# Substitutions in a nanobody designed against a DUF2294 family protein

Target, a DUF2294 family protein from Thermoleophilia: MTRELERIQGGELLAAISNAMVRLRKEHAGKGPTEAKTYWAGDDMLIVLMGGGYTAAEETLYQEGRGDTVRHSRQAFQDVLEGRMREIIGDMTRREVVAFMSASHQSPDLALEVFVLAPTESDSPTTARDQTSPEG

Starting nanobody, numbered sequentially along the chain: QVQLVESGGGLVQAGGSLRLSCGASGTDFKILGAGWYRQASGKQRELVASIGYDGATKYADSVKGRFTISRDNAKNTVYLQMNSLKPEDTAVYYCKALLVNDDSIDFYWGQGTQVTVSS

Modelled complex:
């Protein structure tokens, strides 16, 4: 019971992150991935794996043996979206994102995003002291 | 167009309490994370408190122990409970939230609610 409840609560955050990353890609590319799953790797790393999001243009390039072009284009998109992705993850977790890494794979169609987070100090998140900047 | 709507501001004597609320207009938007900021006359806007998706919080040192941020996901609403108010807490309080629906995800600001603490 307790372990199942803990998985459900942790799963809610991870599912929300998957949804957020899908929506971000849909917003910028017009089409989002059809599959997404987010994992904790240890206490301080989030891994988002997405798939099934090729556009018609990407499918054509892939079918014509130009998968390297699709990979390069995907990497450029991930680079452009890095700032937005880090901001979203920081907001949702209230943790500092210290590094972002990404990769894509072409057959099957998979995209990978990895967020390295600063370690937490406390077991009581509601009492943790944080540094924050005002923003308008 | 989605808007964040703050409520609960007003005039209160020092030592008193107020509870601010922030909700999103439009029923299809969900709050993924949120924060309260304040701006006193002639000062820069500063973070007061923030809350993440699973309830993780941050507080400015000047309000720690007196203010509590919370959220009610069923009501899609974020609250700031302000206790032991001081004249120095006088400011316009703004809600900022990360909102998502089926088509979009972005940050939005509310228009602000005035809090005035008299001695």
């Amino acid at each position: 019971m307790t372990r199942e409840l803990e998985r459900i609560q942790g799963g809610e955050l991870l599912a929300a992150i998957s949804n957020a990353m899908v929506r971000l890609r849909k917003e910028h590319a017009g089409k989002g991935p059809t599959e997404a799953k987010t994992y904790w790797a240890g206490d301080d790393m989030l891994i988002v794996l997405m798939g099934g999001g090729y556009t018609a243009a990407e499918e054509t390039l892939y079918q014509e043996g130009r998968g390297d072009t699709v990979r390069h284009s995907r990497q450029a998109f991930q680079d452009v979206l890095e700032g937005r992705m880090r901001e979203i993850i920081g907001d949702m977790t209230r943790r500092e994102v210290v590094a972002f890494m990404s990769a894509s794979h072409q057959s099957p169609d998979l995209a990978l995003e990895v967020f390295v987070l600063a370690p937490t100090e406390s077991d009581s998140p509601t009492t943790a002291r944080d540094q924050t900047s005002p923003e308008g | 167009q989605v808007q964040l709507v703050e409520s609960g501001g007003g005039l209160v004597q020092a030592g008193g309490s107020l509870r601010l609320s922030c909700g999103a207009s439009g029923t299809d938007f969900k709050i993924l994370g949120a924060g309260w900021y304040r701006q006193a006359s002639g000062k820069q806007r500063e973070l007061v408190a923030s809350i993440g998706y699973d309830g993780a919080t941050k507080y400015a040192d000047s309000v720690k122990g007196r203010f509590t941020i919370s959220r009610d996901n069923a009501k899609n609403t974020v609250y700031l409970q302000m206790n032991s108010l001081k004249p120095e807490d006088t400011a316009v309080y703004y809600c900022k939230a990360l909102l998502v629906n089926d088509d979009s995800i972005d940050f939005y600001w509310g228009q602000g609610t005035q809090v005035t603490v008299s001695s």

Nothing was measured: all structures and effects on binding are model predictions.

1. K58R and I105A were made in the starting design, the first template. Binder Lys58 (CDR2) had grazed target Arg94, while Ile105 (CDR3) had packed against target Ala20, Arg23, Leu24 and Ile88, with backbone hydrogen bonds to Glu27 and Arg84. The variant was expected to be a far weaker binder, and no reliable pose emerged. Alanine may have underfilled this largely nonpolar patch, though K58R could also have been responsible.

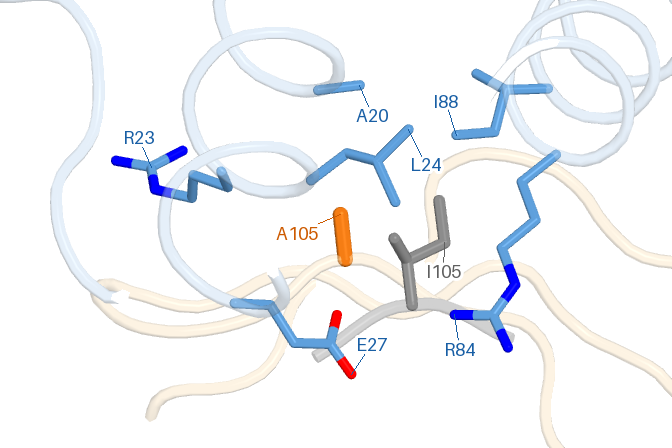
I105A near target Ala20, Leu24 and Ile88, with the old side chain gray, the new one orange and target residues blue. Dashes in these pictures mark polar contacts in a single prediction; a bond that most other predictions lack is treated as absent in the text.

2. A56D and I105E put acids in place of binder Ala56 (CDR2), which had rested on target Arg94, and Ile105, which had covered target Leu24 and Ile88. The modelled interface deteriorated severely, leaving the binding mode uncertain. Burying a carboxylate among nonpolar groups is costly, which could implicate Glu105, but neither substitution was tested alone.

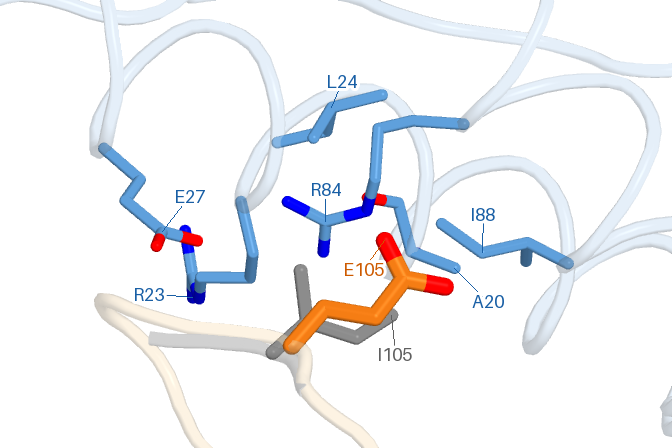
I105E laid onto the template's pose, near target Leu24, Glu27 and Ile88.

3. K58R was paired with D102Y. Binder Lys58 had lain at the edge of target Arg94, and Asp102 (CDR3) had formed a backbone hydrogen bond with target Arg23. The pair was predicted to destabilize the complex greatly, and no dependable arrangement was found. Tyrosine removed a negative charge near basic target residues, a possible cause, although K58R had also appeared in variant 1.

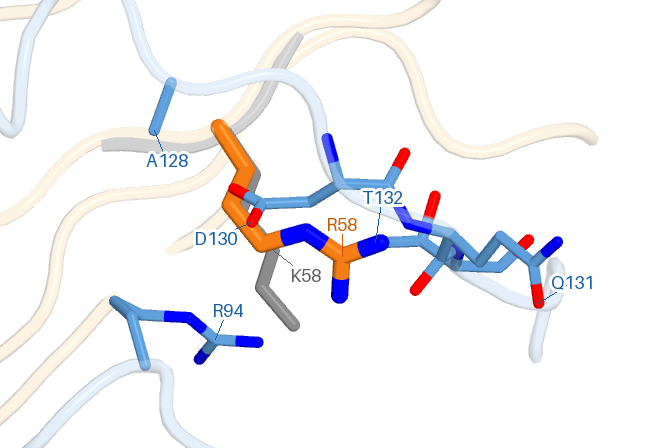
K58R laid onto the template's pose, with target Arg94, Asp130 and Gln131.

4. L32E and S50M altered binder Leu32 (CDR1), which had packed on target Met92, and Ser50 (CDR2), which had lain against target Arg94 and hydrogen-bonded to it. They were expected to hurt badly, and the nanobody could not be placed with confidence. Glutamate is a poor partner for methionine, and the longer side chain at 50 may have crowded the arginine.

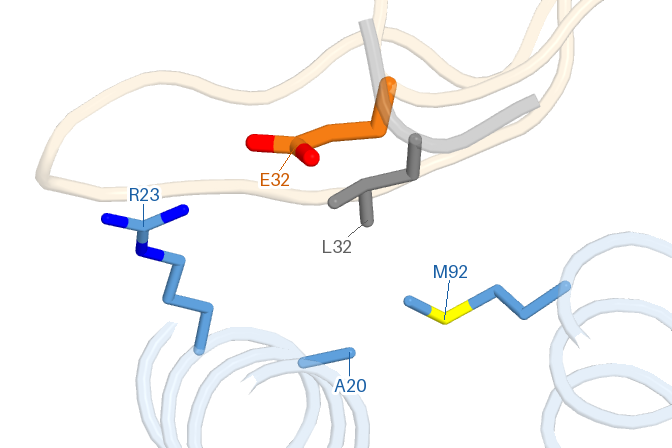
L32E with target Ala20, Arg23 and Met92.

5. Y53M and I105M replaced binder Ile105, on the Leu24 and Ile88 patch of the target, and Tyr53 (CDR2). The tyrosine had spanned target Glu12, Leu13, Ala16 and Met92, with a main-chain hydrogen bond to Met92. A much weaker binder was predicted, with no trustworthy pose. Methionine is nonpolar but flexible, so shape, beyond hydrophobicity, probably mattered at one or both sites.

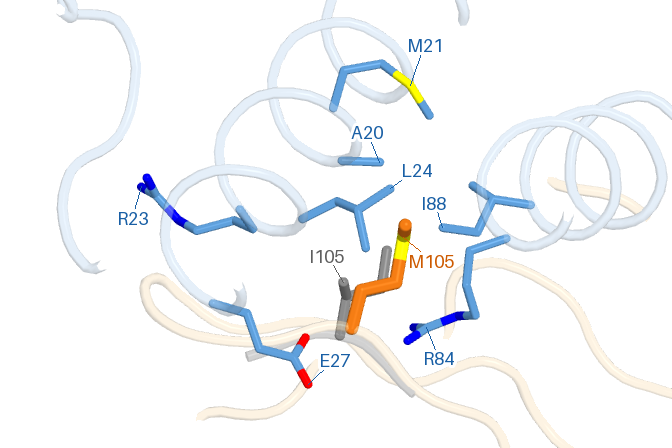
I105M laid onto the template's pose, among target Ala20, Met21, Leu24 and Ile88.

6. A34Q, D106N and F107S came together. Binder Ala34 (CDR1) had brushed target Asp91; in CDR3, Asp106 had brushed target Arg84 and Phe107 had lain across target Glu87 and Asp91. The modelled interface improved, and this variant became the template. Ser107 hydrogen-bonded to Glu87, and binder Lys96 gained salt bridges to Glu87 and Asp91. Asn106 lightly touched target Glu27 and Arg84, Gln34 made no lasting contact, and binder Ala56 lost its packing on target Arg94. Removing a ring and a negative charge may have let polar partners reach the acidic patch, but the credit could not be divided.

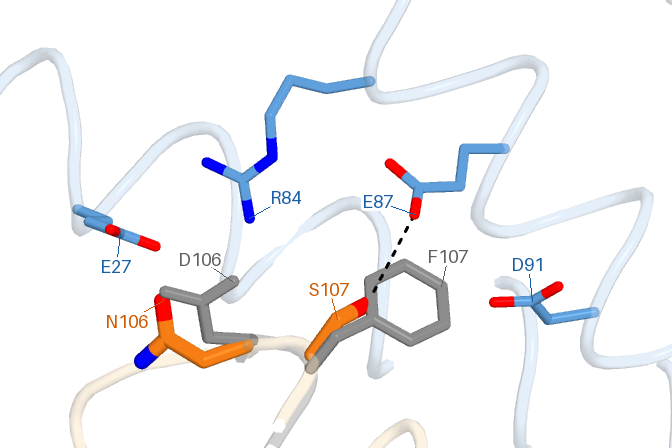
F107S and D106N with target Glu27, Arg84, Glu87 and Asp91.

7. D54N and V100G changed binder Asp54 (CDR2), which had packed on target Leu13, and Val100 (CDR3), which had packed on target Arg23. They were predicted to destabilize the complex, and the template was kept. Asn54 only skimmed target Gln9 and Leu13, and Gly100 had no persistent contact. Binder Leu98 gained target Met92, but Lys96 lost its salt bridge to target Asp91. The lost packing and added loop flexibility at 100 may have contributed.

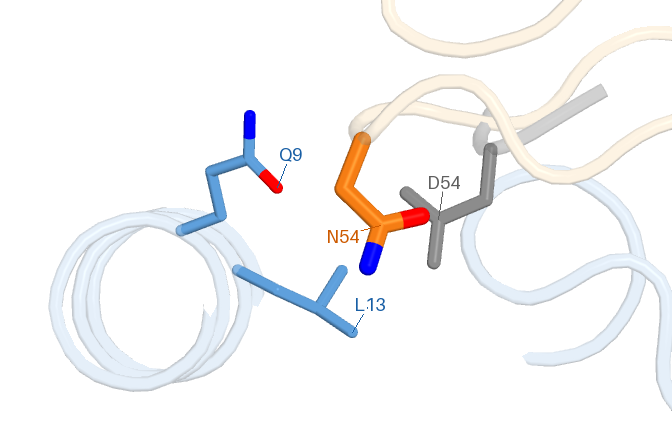
D54N beside target Gln9 and Leu13.

8. S50D, D54V and N101K replaced binder Ser50, on target Arg94; Asp54, on target Leu13; and Asn101 (CDR3), which had a backbone hydrogen bond to target Arg23. The set was expected to hurt severely and gave no credible pose. Lys101 may have been repelled by Arg23. An aspartate near Arg94 offered a complementary charge, but any benefit was not enough in this combination.

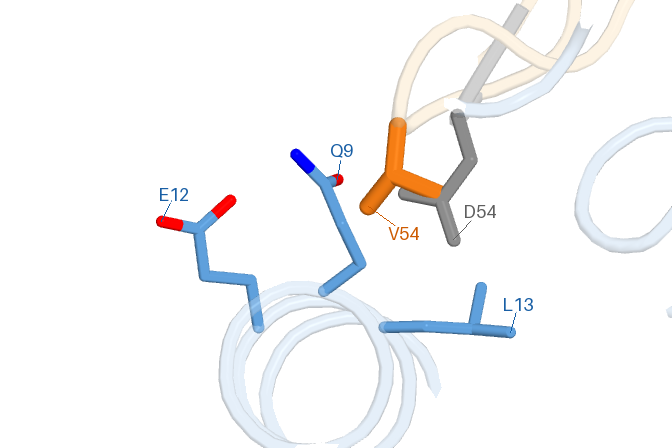
D54V with target Gln9, Glu12 and Leu13.

9. D102E lengthened binder Asp102, which in this template had only light contact with target Arg23 and Lys26. Predicted binding was essentially unchanged, and aspartate stayed. Glutamate touched the same residues just as lightly, suggesting that either acid suited this basic edge.

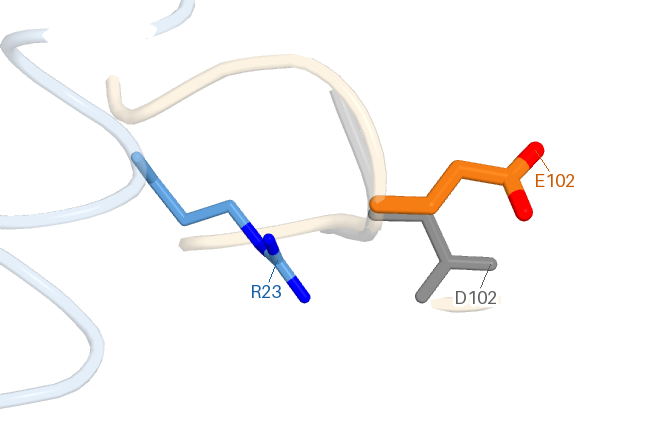
D102E beside target Arg23.

10. D54E and L98I were conservative substitutions of binder Asp54, on target Leu13, and Leu98 (CDR3), which had packed on target Ile88 and Asp91. The modelled interface deteriorated sharply, and no pose could be trusted. Isoleucine branches closer to the backbone than leucine and may have fitted poorly, but no contacts were available to confirm this or to exclude Glu54.

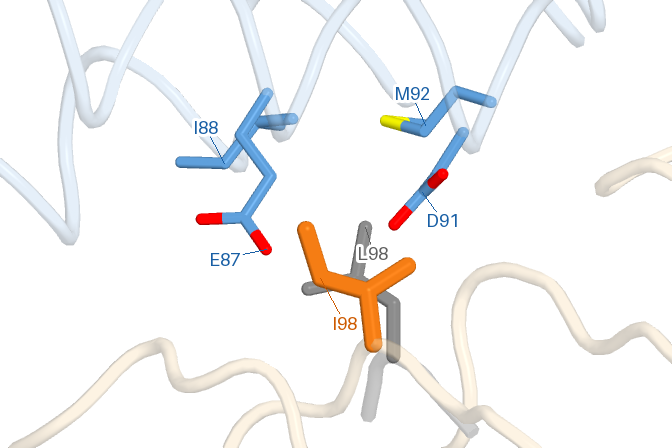
L98I with target Glu87, Ile88, Asp91 and Met92.

11. V100I and I105V added a carbon at one CDR3 site and removed one at another. Binder Val100 had touched target Arg23, and Ile105 had packed on target Ala20, Leu24 and Ile88. The variant was expected to be a stronger binder and became the template. Ile100 reached target Asn19 and Ala20 as well as Arg23. Val105 gave up Ala20 but retained Leu24, Ile88 and a backbone hydrogen bond to target Arg84, to which binder Asn106 now also bonded. The two branched side chains seemed to cover the helical surface better as a pair.

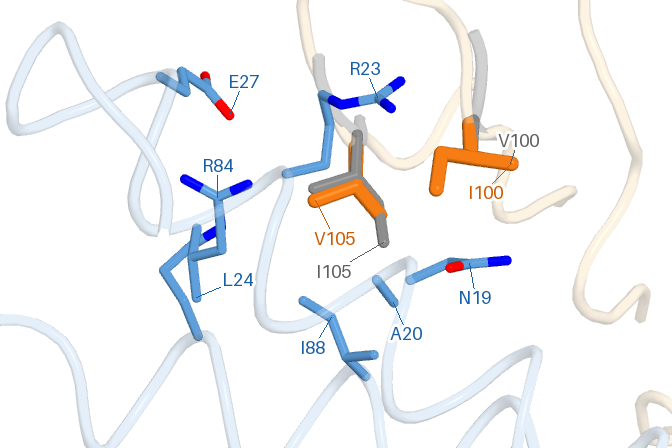
I105V and V100I with target Asn19, Ala20, Arg23, Leu24 and Ile88.

12. S50G removed the side chain of binder Ser50, which had packed against and hydrogen-bonded to target Arg94. It was predicted to stabilize the complex and was carried forward. Gly50 scarcely touched Arg94, but binder Gln34 gained a backbone hydrogen bond with that arginine. Binder Leu98 also picked up target Met92, and Val105 picked up target Arg23. The freed space probably let the surfaces settle together, outweighing the lost bond.

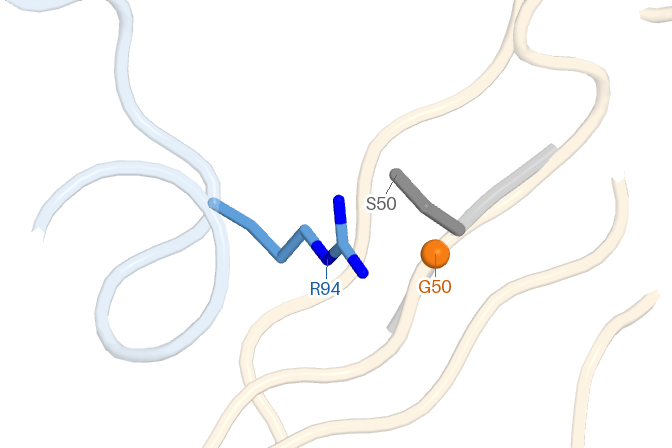
S50G beside target Arg94.

13. Q34A, D102G and V105A shortened three binder residues. Gln34 had made a backbone hydrogen bond with target Arg94, Asp102 had made similar bonds with target Arg23 and Lys26, and Val105 had packed on target Arg23, Leu24 and Ile88. A far weaker binder was expected, and the pose was unresolved. As in variant 1, alanine at 105 may have been too small, while Gly102 could have loosened the loop.

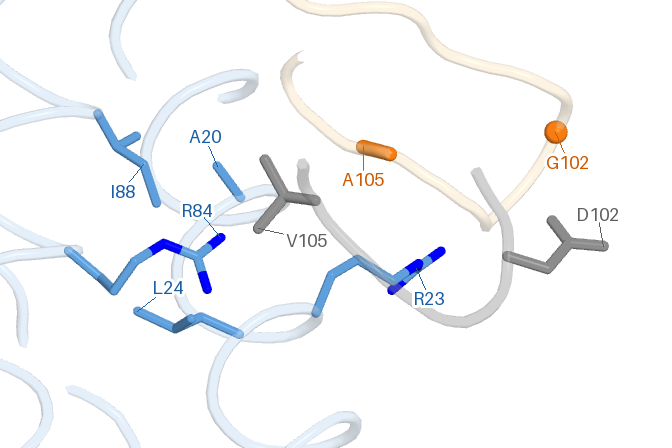
V105A and D102G laid onto the template's pose, near target Arg23, Leu24 and Ile88.

14. G33L, D102G and N106E were combined. Binder Gly33 (CDR1) had grazed target Asp91, Asp102 had bonded to target Arg23 and Lys26, and Asn106 had lightly touched target Glu27 and Arg84. They were predicted to destabilize the complex severely, with no convincing placement. Leu33 may have lacked room, Glu106 may have been repelled by Glu27, and the acid at 102 was again absent.

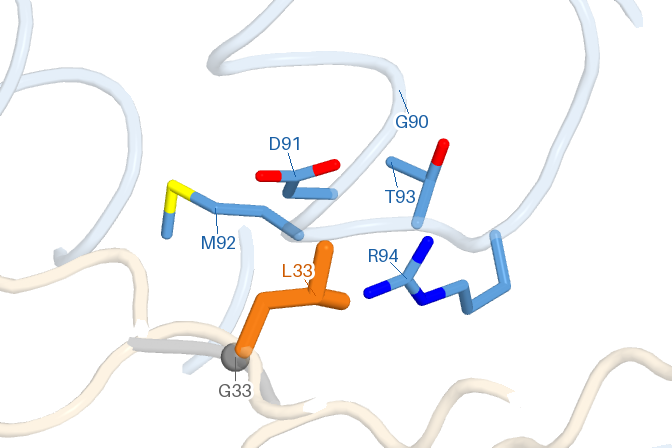
G33L laid onto the template's pose, near target Asp91, Met92 and Arg94.

15. D54V was made alone, at a binder residue that had only skimmed target Gln9 and Leu13. The modelled interface was about as good as before, and the template stood. Valine packed on both residues, yet these added contacts brought no clear gain. This tolerance suggested that S50D or N101K had caused the decline in variant 8, although the template had changed since.

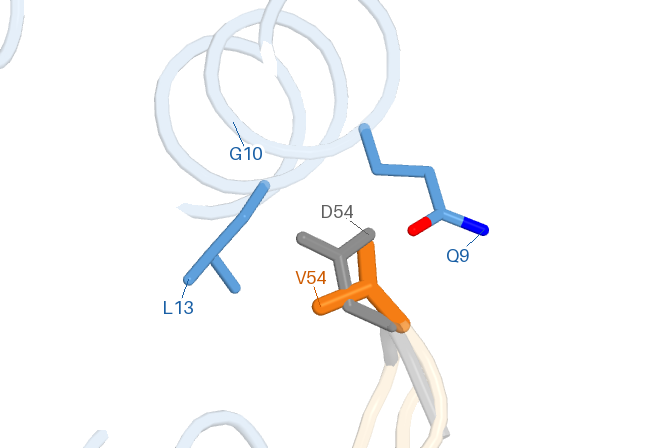
D54V with target Gln9, Gly10 and Leu13.

16. L98Y and D102A replaced binder Leu98, seated on target Ile88, Asp91 and Met92, and Asp102, bonded through the backbone to target Arg23 and Lys26. The pair was expected to hurt greatly and yielded no reliable pose. Tyrosine may have been too bulky for the leucine site, and alanine removed a potentially useful charge.

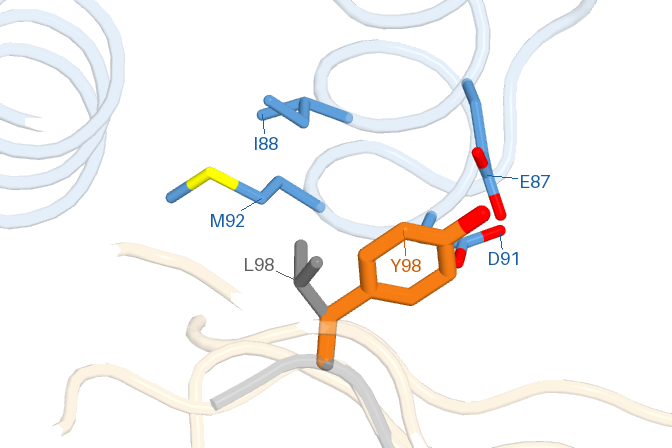
L98Y laid onto the template's pose, with target Glu87, Ile88, Asp91 and Met92.

The best design was variant 12, carrying A34Q, S50G, V100I, I105V, D106N and F107S. It had a confidently modelled interface and was expected to be a far stronger binder than the starting nanobody.

Final sequence: QVQLVESGGGLVQAGGSLRLSCGASGTDFKILGQGWYRQASGKQRELVAGIGYDGATKYADSVKGRFTISRDNAKNTVYLQMNSLKPEDTAVYYCKALLINDDSVNSYWGQGTQVTVSS

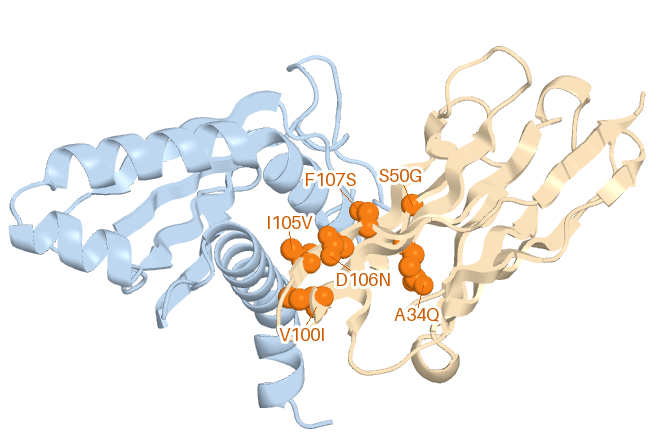
The final complex, with the target pale blue, the binder pale orange and side chains that differ from the start as orange spheres.

The predictions favored closely fitting, branched aliphatic side chains on the target's helices: binder Leu98 on Ile88 and Met92, Ile100 on Asn19, Ala20 and Arg23, and Val105 on Leu24 and Ile88. Binder Leu32 and Tyr53 also covered target Met92, with the tyrosine extending to Glu12, Leu13 and Ala16. Around this core they favored complementary polar groups: binder Lys96 and Ser107 at target Glu87 and Asp91, an acid at 102 near target Arg23 and Lys26, and Asp103 in a salt bridge with Lys26. Beside target Arg94 they favored glycine at binder position 50, with Gln34 and Lys58 contacting the arginine. Position 54 accepted aspartate or valine.

The predictions disfavored variants with alanine, glutamate or methionine at binder position 105, replacements for Leu32, Tyr53 or Leu98, glycine at 100, larger residues at 33 or 50, arginine at 58, lysine at 101, or no acid at 102. Each of these appeared only alongside other substitutions, so they remained cautions rather than isolated effects.